Reshaping a minibinder against the ribonuclease P protein

A surface crowded with arginine and lysine poses an awkward chemical problem. These side chains are long, flexible and well hydrated, so a binder must make up for the water it displaces while also fitting the nonpolar patches among them. The site considered here, on the protein component of ribonuclease P from Alphaproteobacteria, is such a surface. Every structure and every effect on binding below comes from a computational prediction, not a measurement.

The target, possibly one domain of the full protein: MIKNGDTVDKKKFLLEKITKHADYAEMKKGYKISTPGFILQGKPRTDDNLINLNVARYGITCSKRIGNAVRRNRAKRRLRSLVANILPSSGLKGWDYVLIGKINSTENLPFHILKEDLTAALTKMYHRTDKEIEKY

The starting minibinder, 69 residues long: MSKEFKNIVKESKLIVKDFPKKDKKALKKILKKAKNLKELKKGFSSYKSDDPGSQEDIGYMIEFIKQFQ

In silico complex, binder last:
């Protein structure tokens, strides 16, 4: 007989990378929350591949407007590290997330602020999702 | 090697790709040699970059890895 869930493994899970351009384009149909250091896009996957429902995926976008290659690469690795630190515990399986870098702030805000902001943005996004599910 | 460790190495490689050339070369060696999370964390912790931004960002990779220990 199953015991209580408090002693069940609450392990973090690892992510997969979004690789197809079309999957990035689909993010405009999802939720979007702007933070000082990045824009968060997120949506549950509605494509009907049952294998994909067991993973969360992420993508990173940093446009050339951020700056030269050194600056863009710094912004990209900070956002990848941010995702790696936060989404394994705060992300949801069956969801896609894209973080969009911002000029200066992605590169320069203290990392703990980026972590706090991503955590808060995810909470806000999930709250919006719950309200939309309740309407239907 | 565990599936978890292989996945952590895979994610670390994606982050490392965006480091400056010198740091990237060194961090790739660490990823190649490490057999477990303890060795990976030790390798990253022991490496010193001349670039302050790289040194900071290595710290964030260590934070990520620690979550799985």
């Amino acid at each position: 007989m199953i015991k209580n869930g408090d002693t069940v493994d609450k392990k973090k899970f690892l992510l997969e990378k979004i690789t197809k351009h079309a999957d990035y384009a689909e993010m405009k149909k999802g939720y979007k929350i702007s933070t000082p250091g990045f824009i968060l896009q997120g949506k549950p996957r509605t494509d009907d591949n049952l294998i994909n429902l067991n993973v969360a995926r992420y993508g990173i976008t940093c446009s050339k407007r951020i700056g030269n290659a050194v600056r863009r690469n710094r912004a990209k690795r900070r956002l990848r590290s941010l995702v790696a630190n936060i989404l394994p515990s705060s992300g949801l399986k069956g969801w896609d997330y894209v973080l969009i870098g911002k000029i200066n702030s992605t590169e320069n805000l203290p990392f703990h602020i980026l972590k706090e902001d991503l955590t808060a943005a995810l909470t806000k996004m999930y709250h919006r999702t719950d309200k939309e599910i309740e309407k239907y | 090697m565990s599936k978890e460790f292989k996945n952590i190495v895979k994610e670390s490689k994606l982050i490392v790709k965006d480091f400056p050339k010198k740091d990237k070369k060194a961090l790739k060696k660490i990823l190649k040699k490490a057999k477990n999370l303890k060795e990976l964390k030790k390798g990253f912790s022991s490496y010193k970059s001349d670039d302050p931004g790289s040194q900071e960002d290595i710290g964030y990779m260590i934070e990520f890895i620690k979550q799985f220990q």

The binder's first helix and the loop after it face target L14, K17, Y58 and the helical stretch from N73 to R80. Its fourth helix sets acidic residues against target R74, R77, R78 and K115, and aromatic ones against target F111, A84 and P88. Each candidate adds a few swaps to the incumbent, the best design so far. Because swaps arrive together, explanations of their individual effects are inferences.

1. Judged against the starting design, the Y60F+F64H+Q67N candidate's predicted hold on the target is far looser. Binder F60 and H64 keep their predecessors' contacts with target F111, A84 and N85. The shorter N67 still hydrogen-bonds to target N85 but no longer rests against it or K12, and binder D57 loses its packing with target R74. Thinner packing and a more polar ring at 64 may contribute, though the contacts change little for so large a drop.

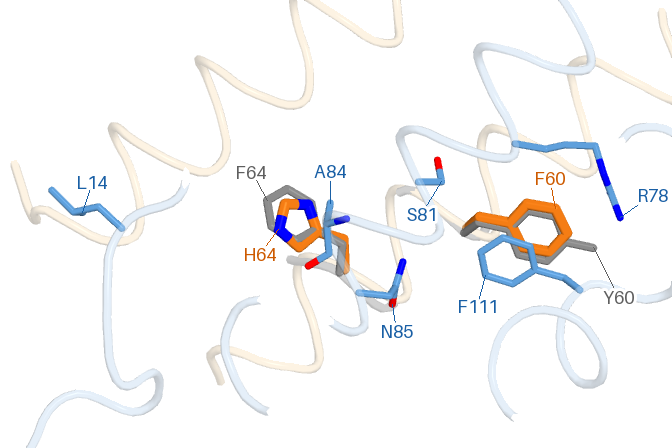
Y60F+F64H near target A84, N85 and F111, with old side chains in gray, new ones in orange and target residues in blue. In every panel, a dashed line is a polar contact in that particular model; the text follows the consensus of the predictions, so the two can differ.

2. Summary for L14E+I30E+S54D: a large predicted setback. In the incumbent, binder L14 leans on target K17, S54 grazes target R77, and I30, in the second helix, has no lasting target contact. The candidate cannot be placed reliably, so there are no new contacts to read. Adding acids is evidently not enough, even against a basic surface, and a charge replacing I30 might disturb the binder's own fold.

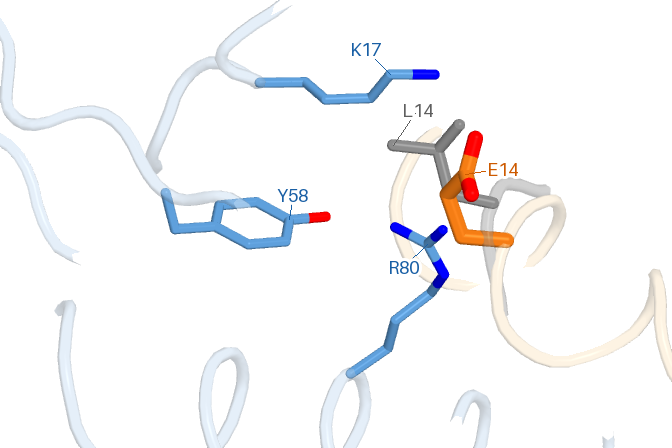
L14E, superimposed on the incumbent's pose, with target K17, Y58 and R80.

3. The predicted effect of L14D+G53N+F68Y on binding is favorable, and this candidate becomes the incumbent. Binder D14 stays against target K17 and adds a salt bridge that leucine cannot make. In the fourth helix, N53 packs against and hydrogen-bonds to target R74, which glycine only brushes. Binder Y68 keeps target K12 but lets go of target L14 and P88, while binder D57 gains a salt bridge to target R78. The new polar pairings plausibly outweigh the lost packing.

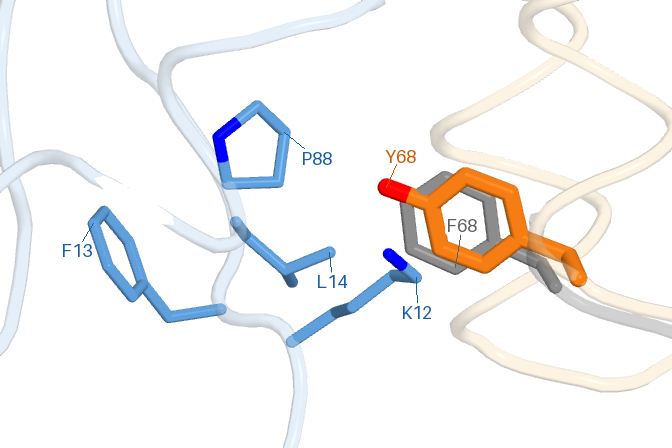
F68Y with target K12, F13, L14 and P88.

4. Against the incumbent, D14S+S54Q+E63V has a much looser predicted hold. It removes the acids that pair binder D14 with target K17 and binder E63 with target K115, and enlarges a residue that only skims target R77. No dependable pose emerges, perhaps because both contacting helices lose a charged anchor at once.

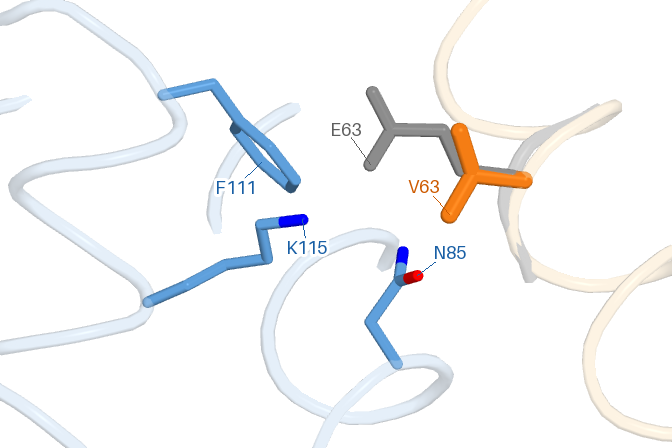
E63V, superimposed on the incumbent's pose, with target N85, F111 and K115.

5. Summary for F19H+E63V+Y68P: a major setback in the prediction, with no settled placement. The incumbent lays loop residue F19 against target R77, pairs E63 with target K115 and rests Y68 on target K12. Histidine offers a smaller, more polar ring, valine cannot form a salt bridge, and proline has no aromatic face. Any of these could matter.

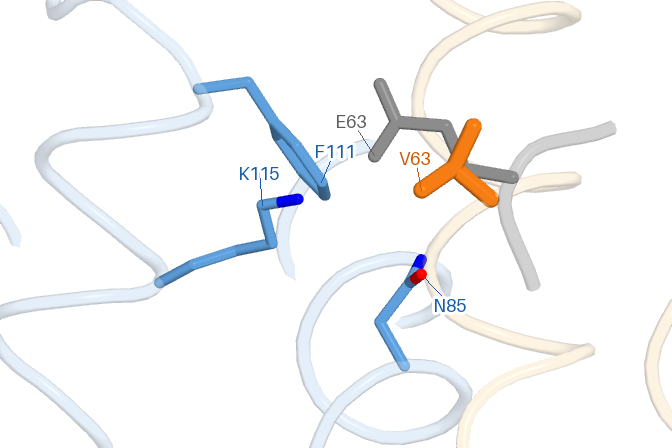
E63V beside target N85, F111 and K115, overlaid on the incumbent's pose.

6. The computed effect of F19L+Q67N is strongly detrimental, and the binding pose is uncertain. Leucine keeps binder position 19 nonpolar but removes the flat ring beside target R77. Asparagine keeps the amide with which binder Q67 hydrogen-bonds to target N85, on a shorter stalk. Swaps that look conservative can still sacrifice shape and reach.

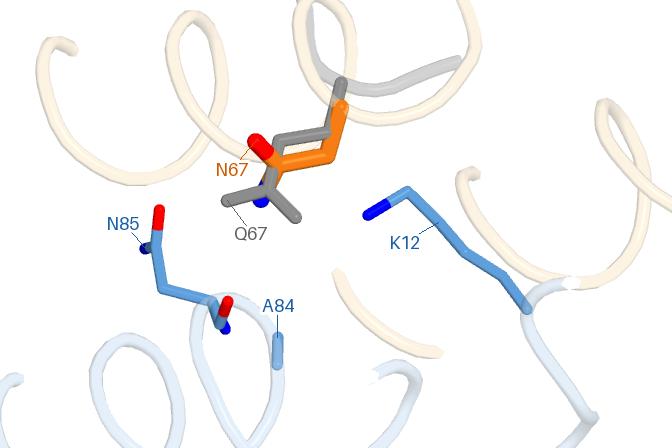
Q67N, superimposed on the incumbent's pose, with target K12, A84 and N85.

7. Compared with the incumbent, D14Y+D18Q+D57Y is expected to hold the target far more loosely. Each lost aspartate is a salt-bridge partner: D14 for target K17, D18 for target K76 and R80, and D57 for target R74, R77 and R78. The candidate finds no convincing pose. Neutral replacements probably leave too much positive charge unpaired, and the tyrosines may also crowd the interface.

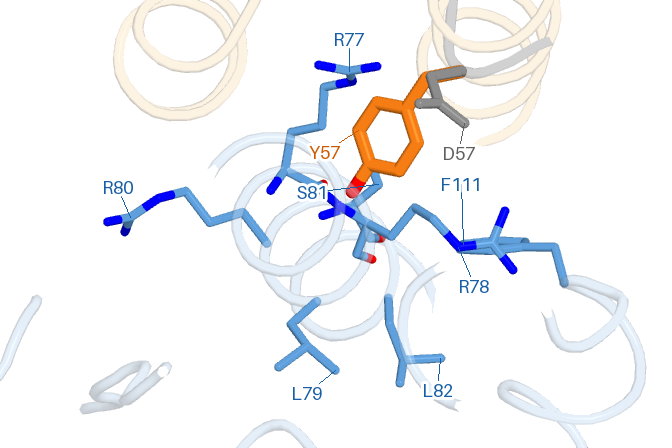
D57Y, overlaid on the incumbent's pose, with target R77, R78, S81 and F111.

8. Summary for N7K+N53Y: a large modelled setback. Binder K7 touches target L14 as asparagine does, but brings positive charge toward a basic protein. Y53 still lies against target R74, without the hydrogen bond. Salt bridges also vanish between binder D18 and target K76, and between binder D57 and target R74 and R78, suggesting that a bulky residue at 53 may unsettle the nearby charge network.

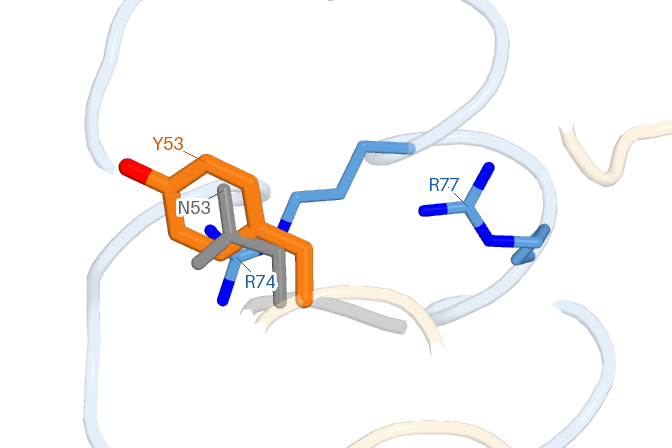
N53Y with target R74 and R77.

9. The effect of K28L+Y60P is predicted to be favorable, and both swaps pass into the new incumbent. Binder position 28, in the second helix, has no steady contact before or after. P60 preserves the packing with target F111 and the backbone hydrogen bond to target N85. Binder D57 gains packing with target R78, while binder E56 loses its salt bridge to that arginine and F64 its packing with target N85. Proline usually strains a helix, and these contacts do not clearly explain the gain.

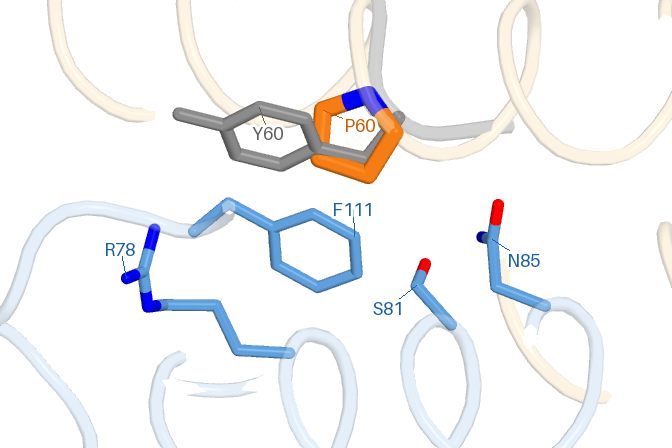
Y60P with target R78, S81, N85 and F111.

10. Judged against the new incumbent, I15G+F64N+Y68K has a far looser computed hold. Beforehand, binder I15 sits against target R80 and S81, F64 against target A84, and Y68 against target K11. Afterward the binder adopts a different pose, with G15 and N64 merely grazing target V70 and A69, respectively, and K68 making no lasting contact. The large side chains may be what keeps the binder in register.

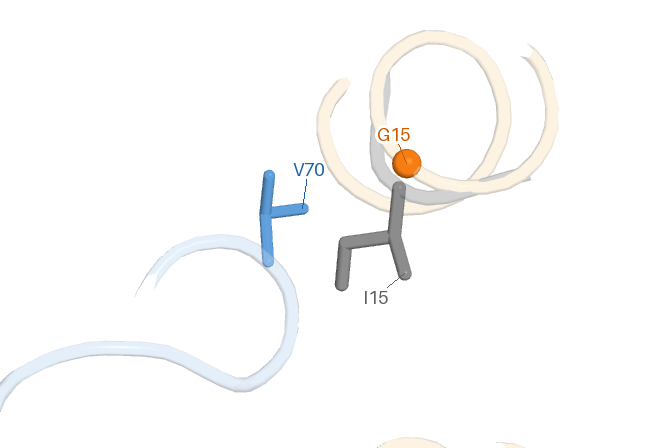
I15G near target V70, with the earlier binder superimposed on the candidate's pose.

11. Summary for N7K+P60Y: a substantial predicted setback. Binder position 7 loses its faint touch on target L14. The restored Y60 still meets target F111, but hydrogen-bonds to target R78 in place of N85. Binder D14 loses its salt bridge to target K17, D57 its packing with target R78, and F64 its backbone hydrogen bond to target N85. This fits a preference for P60, but N7K, also present in candidate 8, could be responsible.

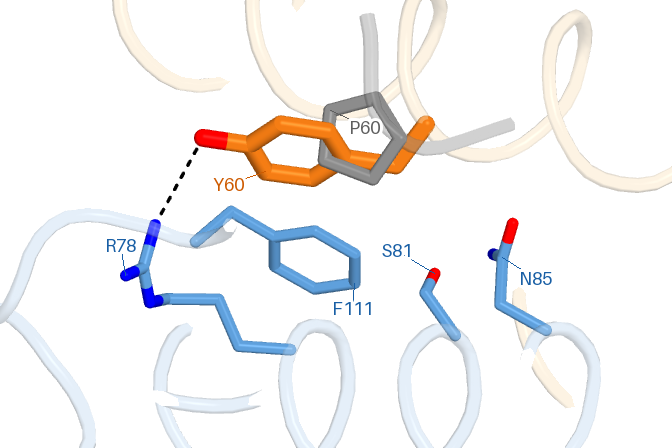
P60Y with target R78, S81, N85 and F111.

12. The modelled effect of E11I+D18P+I58V is favorable, making this the incumbent. Binder position 11 trades a hydrogen bond to target Y58 for packing with target L15. In the loop, P18 gives up salt bridges to target K76 and R80, but nestles against target N73, K76, R77 and R80 and keeps the backbone hydrogen bond to R77. Binder position 58 remains without steady contact. Binder N7 gains a hydrogen bond to the backbone of target L15, and D14 gains packing and a backbone hydrogen bond with target R80, although D57 no longer packs against target R78. A stiffer loop and a closer fit may repay the lost charges.

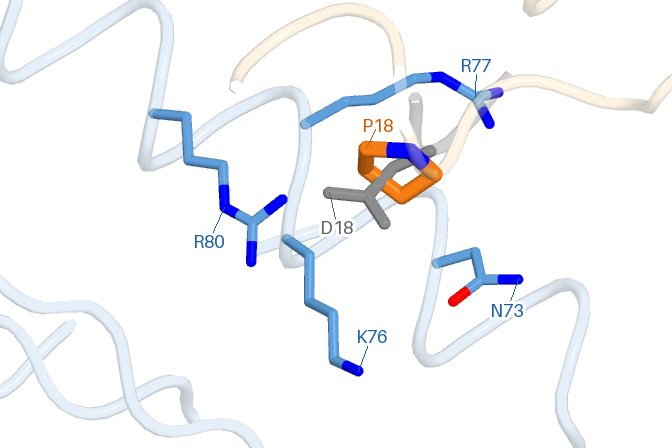
D18P with target N73, K76, R77 and R80.

13. Relative to that incumbent, the predicted hold of D14Y+P18H+S54E is much looser, and no trustworthy pose results. Binder D14 is by now a hub, salt-bridging target K17 and R80 and hydrogen-bonding to target Y58. Tyrosine cannot reproduce that charge pairing, and histidine removes the loop proline's rigidity. Placing E54 near target R77 does not rescue the combination.

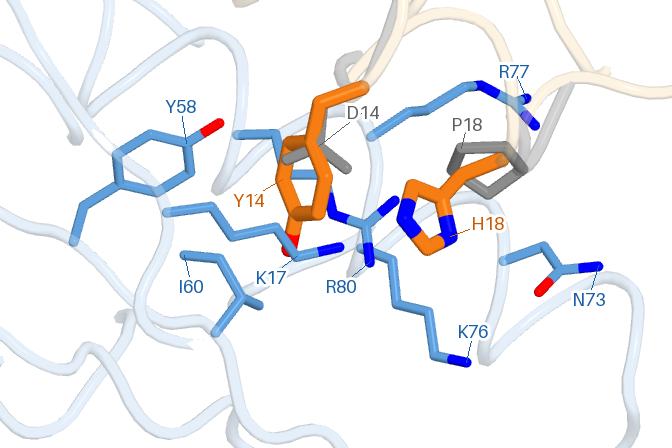
D14Y+P18H, overlaid on the incumbent's pose, with target K17, Y58, K76, R77 and R80.

14. Summary for I15D+D51Q+N53W: a severe computed setback. Binder D15 keeps contact with target R80 but not S81, loop residue 51 loses its slight touch on target R77, and W53 meets target R74 without a hydrogen bond. The first helix also loses the links from N7 and I11 to target L15, and the hydrogen bond from D14 to target Y58. Nonpolar bulk at 15 may help seat that whole helix.

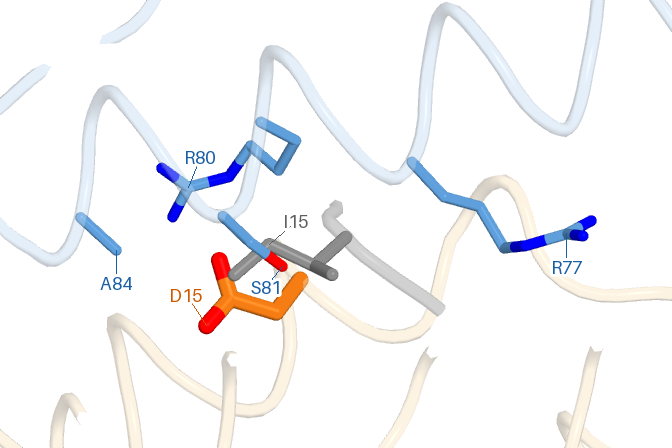
I15D with target R77, R80, S81 and A84.

15. The predicted effect of E4M+N7V+Y68F is roughly neutral, so the incumbent stays. Binder position 4 shifts its glancing contact from target L14 to K11 and F13. V7 rests on target F13, giving up target L14 and the hydrogen bond to L15. F68 exchanges target K12 for F13 while keeping P88, and binder Q67 trades a hydrogen bond to target N85 for one to the backbone of A84. This edge of the interface seems to accept alternative arrangements.

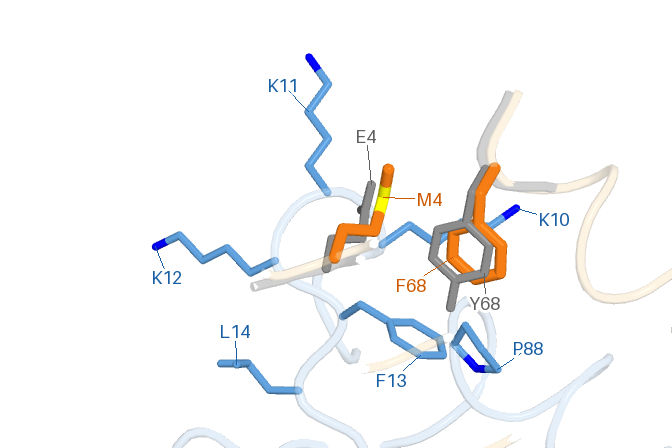
Y68F+E4M with target K11, K12, F13, L14 and P88.

16. Judged against the incumbent, F19W+N53D+E63S has a far looser modelled hold. Binder W19 stays on target R77, D53 leaves target R74 for a backbone hydrogen bond to R77, and S63 loses the salt bridge to target K115, only brushing N85. Binder P18 loses its packing with target K76 and its backbone bond to R77, while I15 shifts from target S81 to A84. New hydrogen bonds from binder S54 to target R77 and from D57 to target S81 apparently do not compensate.

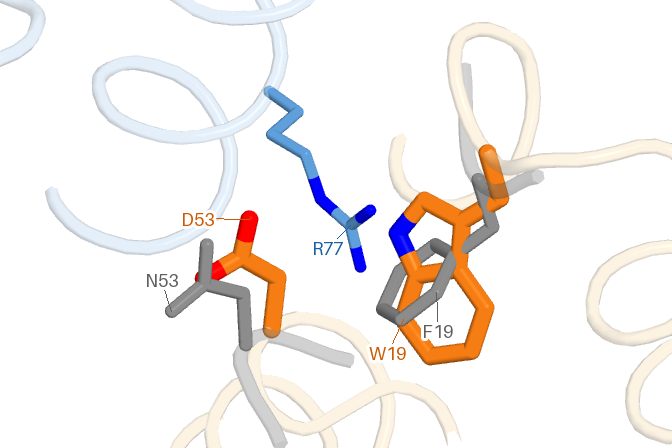
N53D+F19W near target R77, with the earlier binder superimposed on the candidate's pose.

The best design overall is candidate 12, predicted to bind far better than the start and with a confidently modelled interface. It carries E11I+L14D+D18P+K28L+G53N+I58V+Y60P+F68Y.

Its sequence: MSKEFKNIVKISKDIVKPFPKKDKKALLKILKKAKNLKELKKGFSSYKSDDPNSQEDVGPMIEFIKQYQ

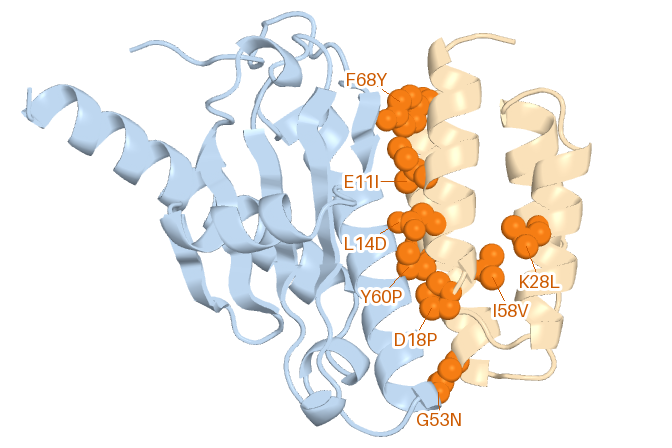
The whole final complex, with the target in pale blue, the binder in pale orange and side chains that differ from the start as orange spheres.

For this target, the predictions favor precisely placed acids: binder D14 against target K17 and R80, E56 and D57 at the cluster of target R74, R77 and R78, and E63 opposite target K115. They favor neutral amides at binder 53 and 67, where asparagine hydrogen-bonds to target R74 and glutamine to target N85. Around these polar contacts, the preferred design supplies nonpolar shape, with I11 on target L15, I15 on target R80 and S81, P18 and F19 around target R77, P60 on target F111, and F64 on target A84. Binder positions 4, 7 and 68 allow some latitude, with either tyrosine or phenylalanine acceptable at 68.

The predictions disfavor combinations that strip the acids from binder 14, 57 or 63, put large rings at 53, replace F19, shorten Q67, reduce the nonpolar surface at 15 or 64, or add lysine at 7. Candidates with extra acids at 15, 30, 53 or 54 also fare poorly. Although no swap is tested alone, the pattern suggests that negative charge helps predicted binding where it reaches a partner without costing the packing around it.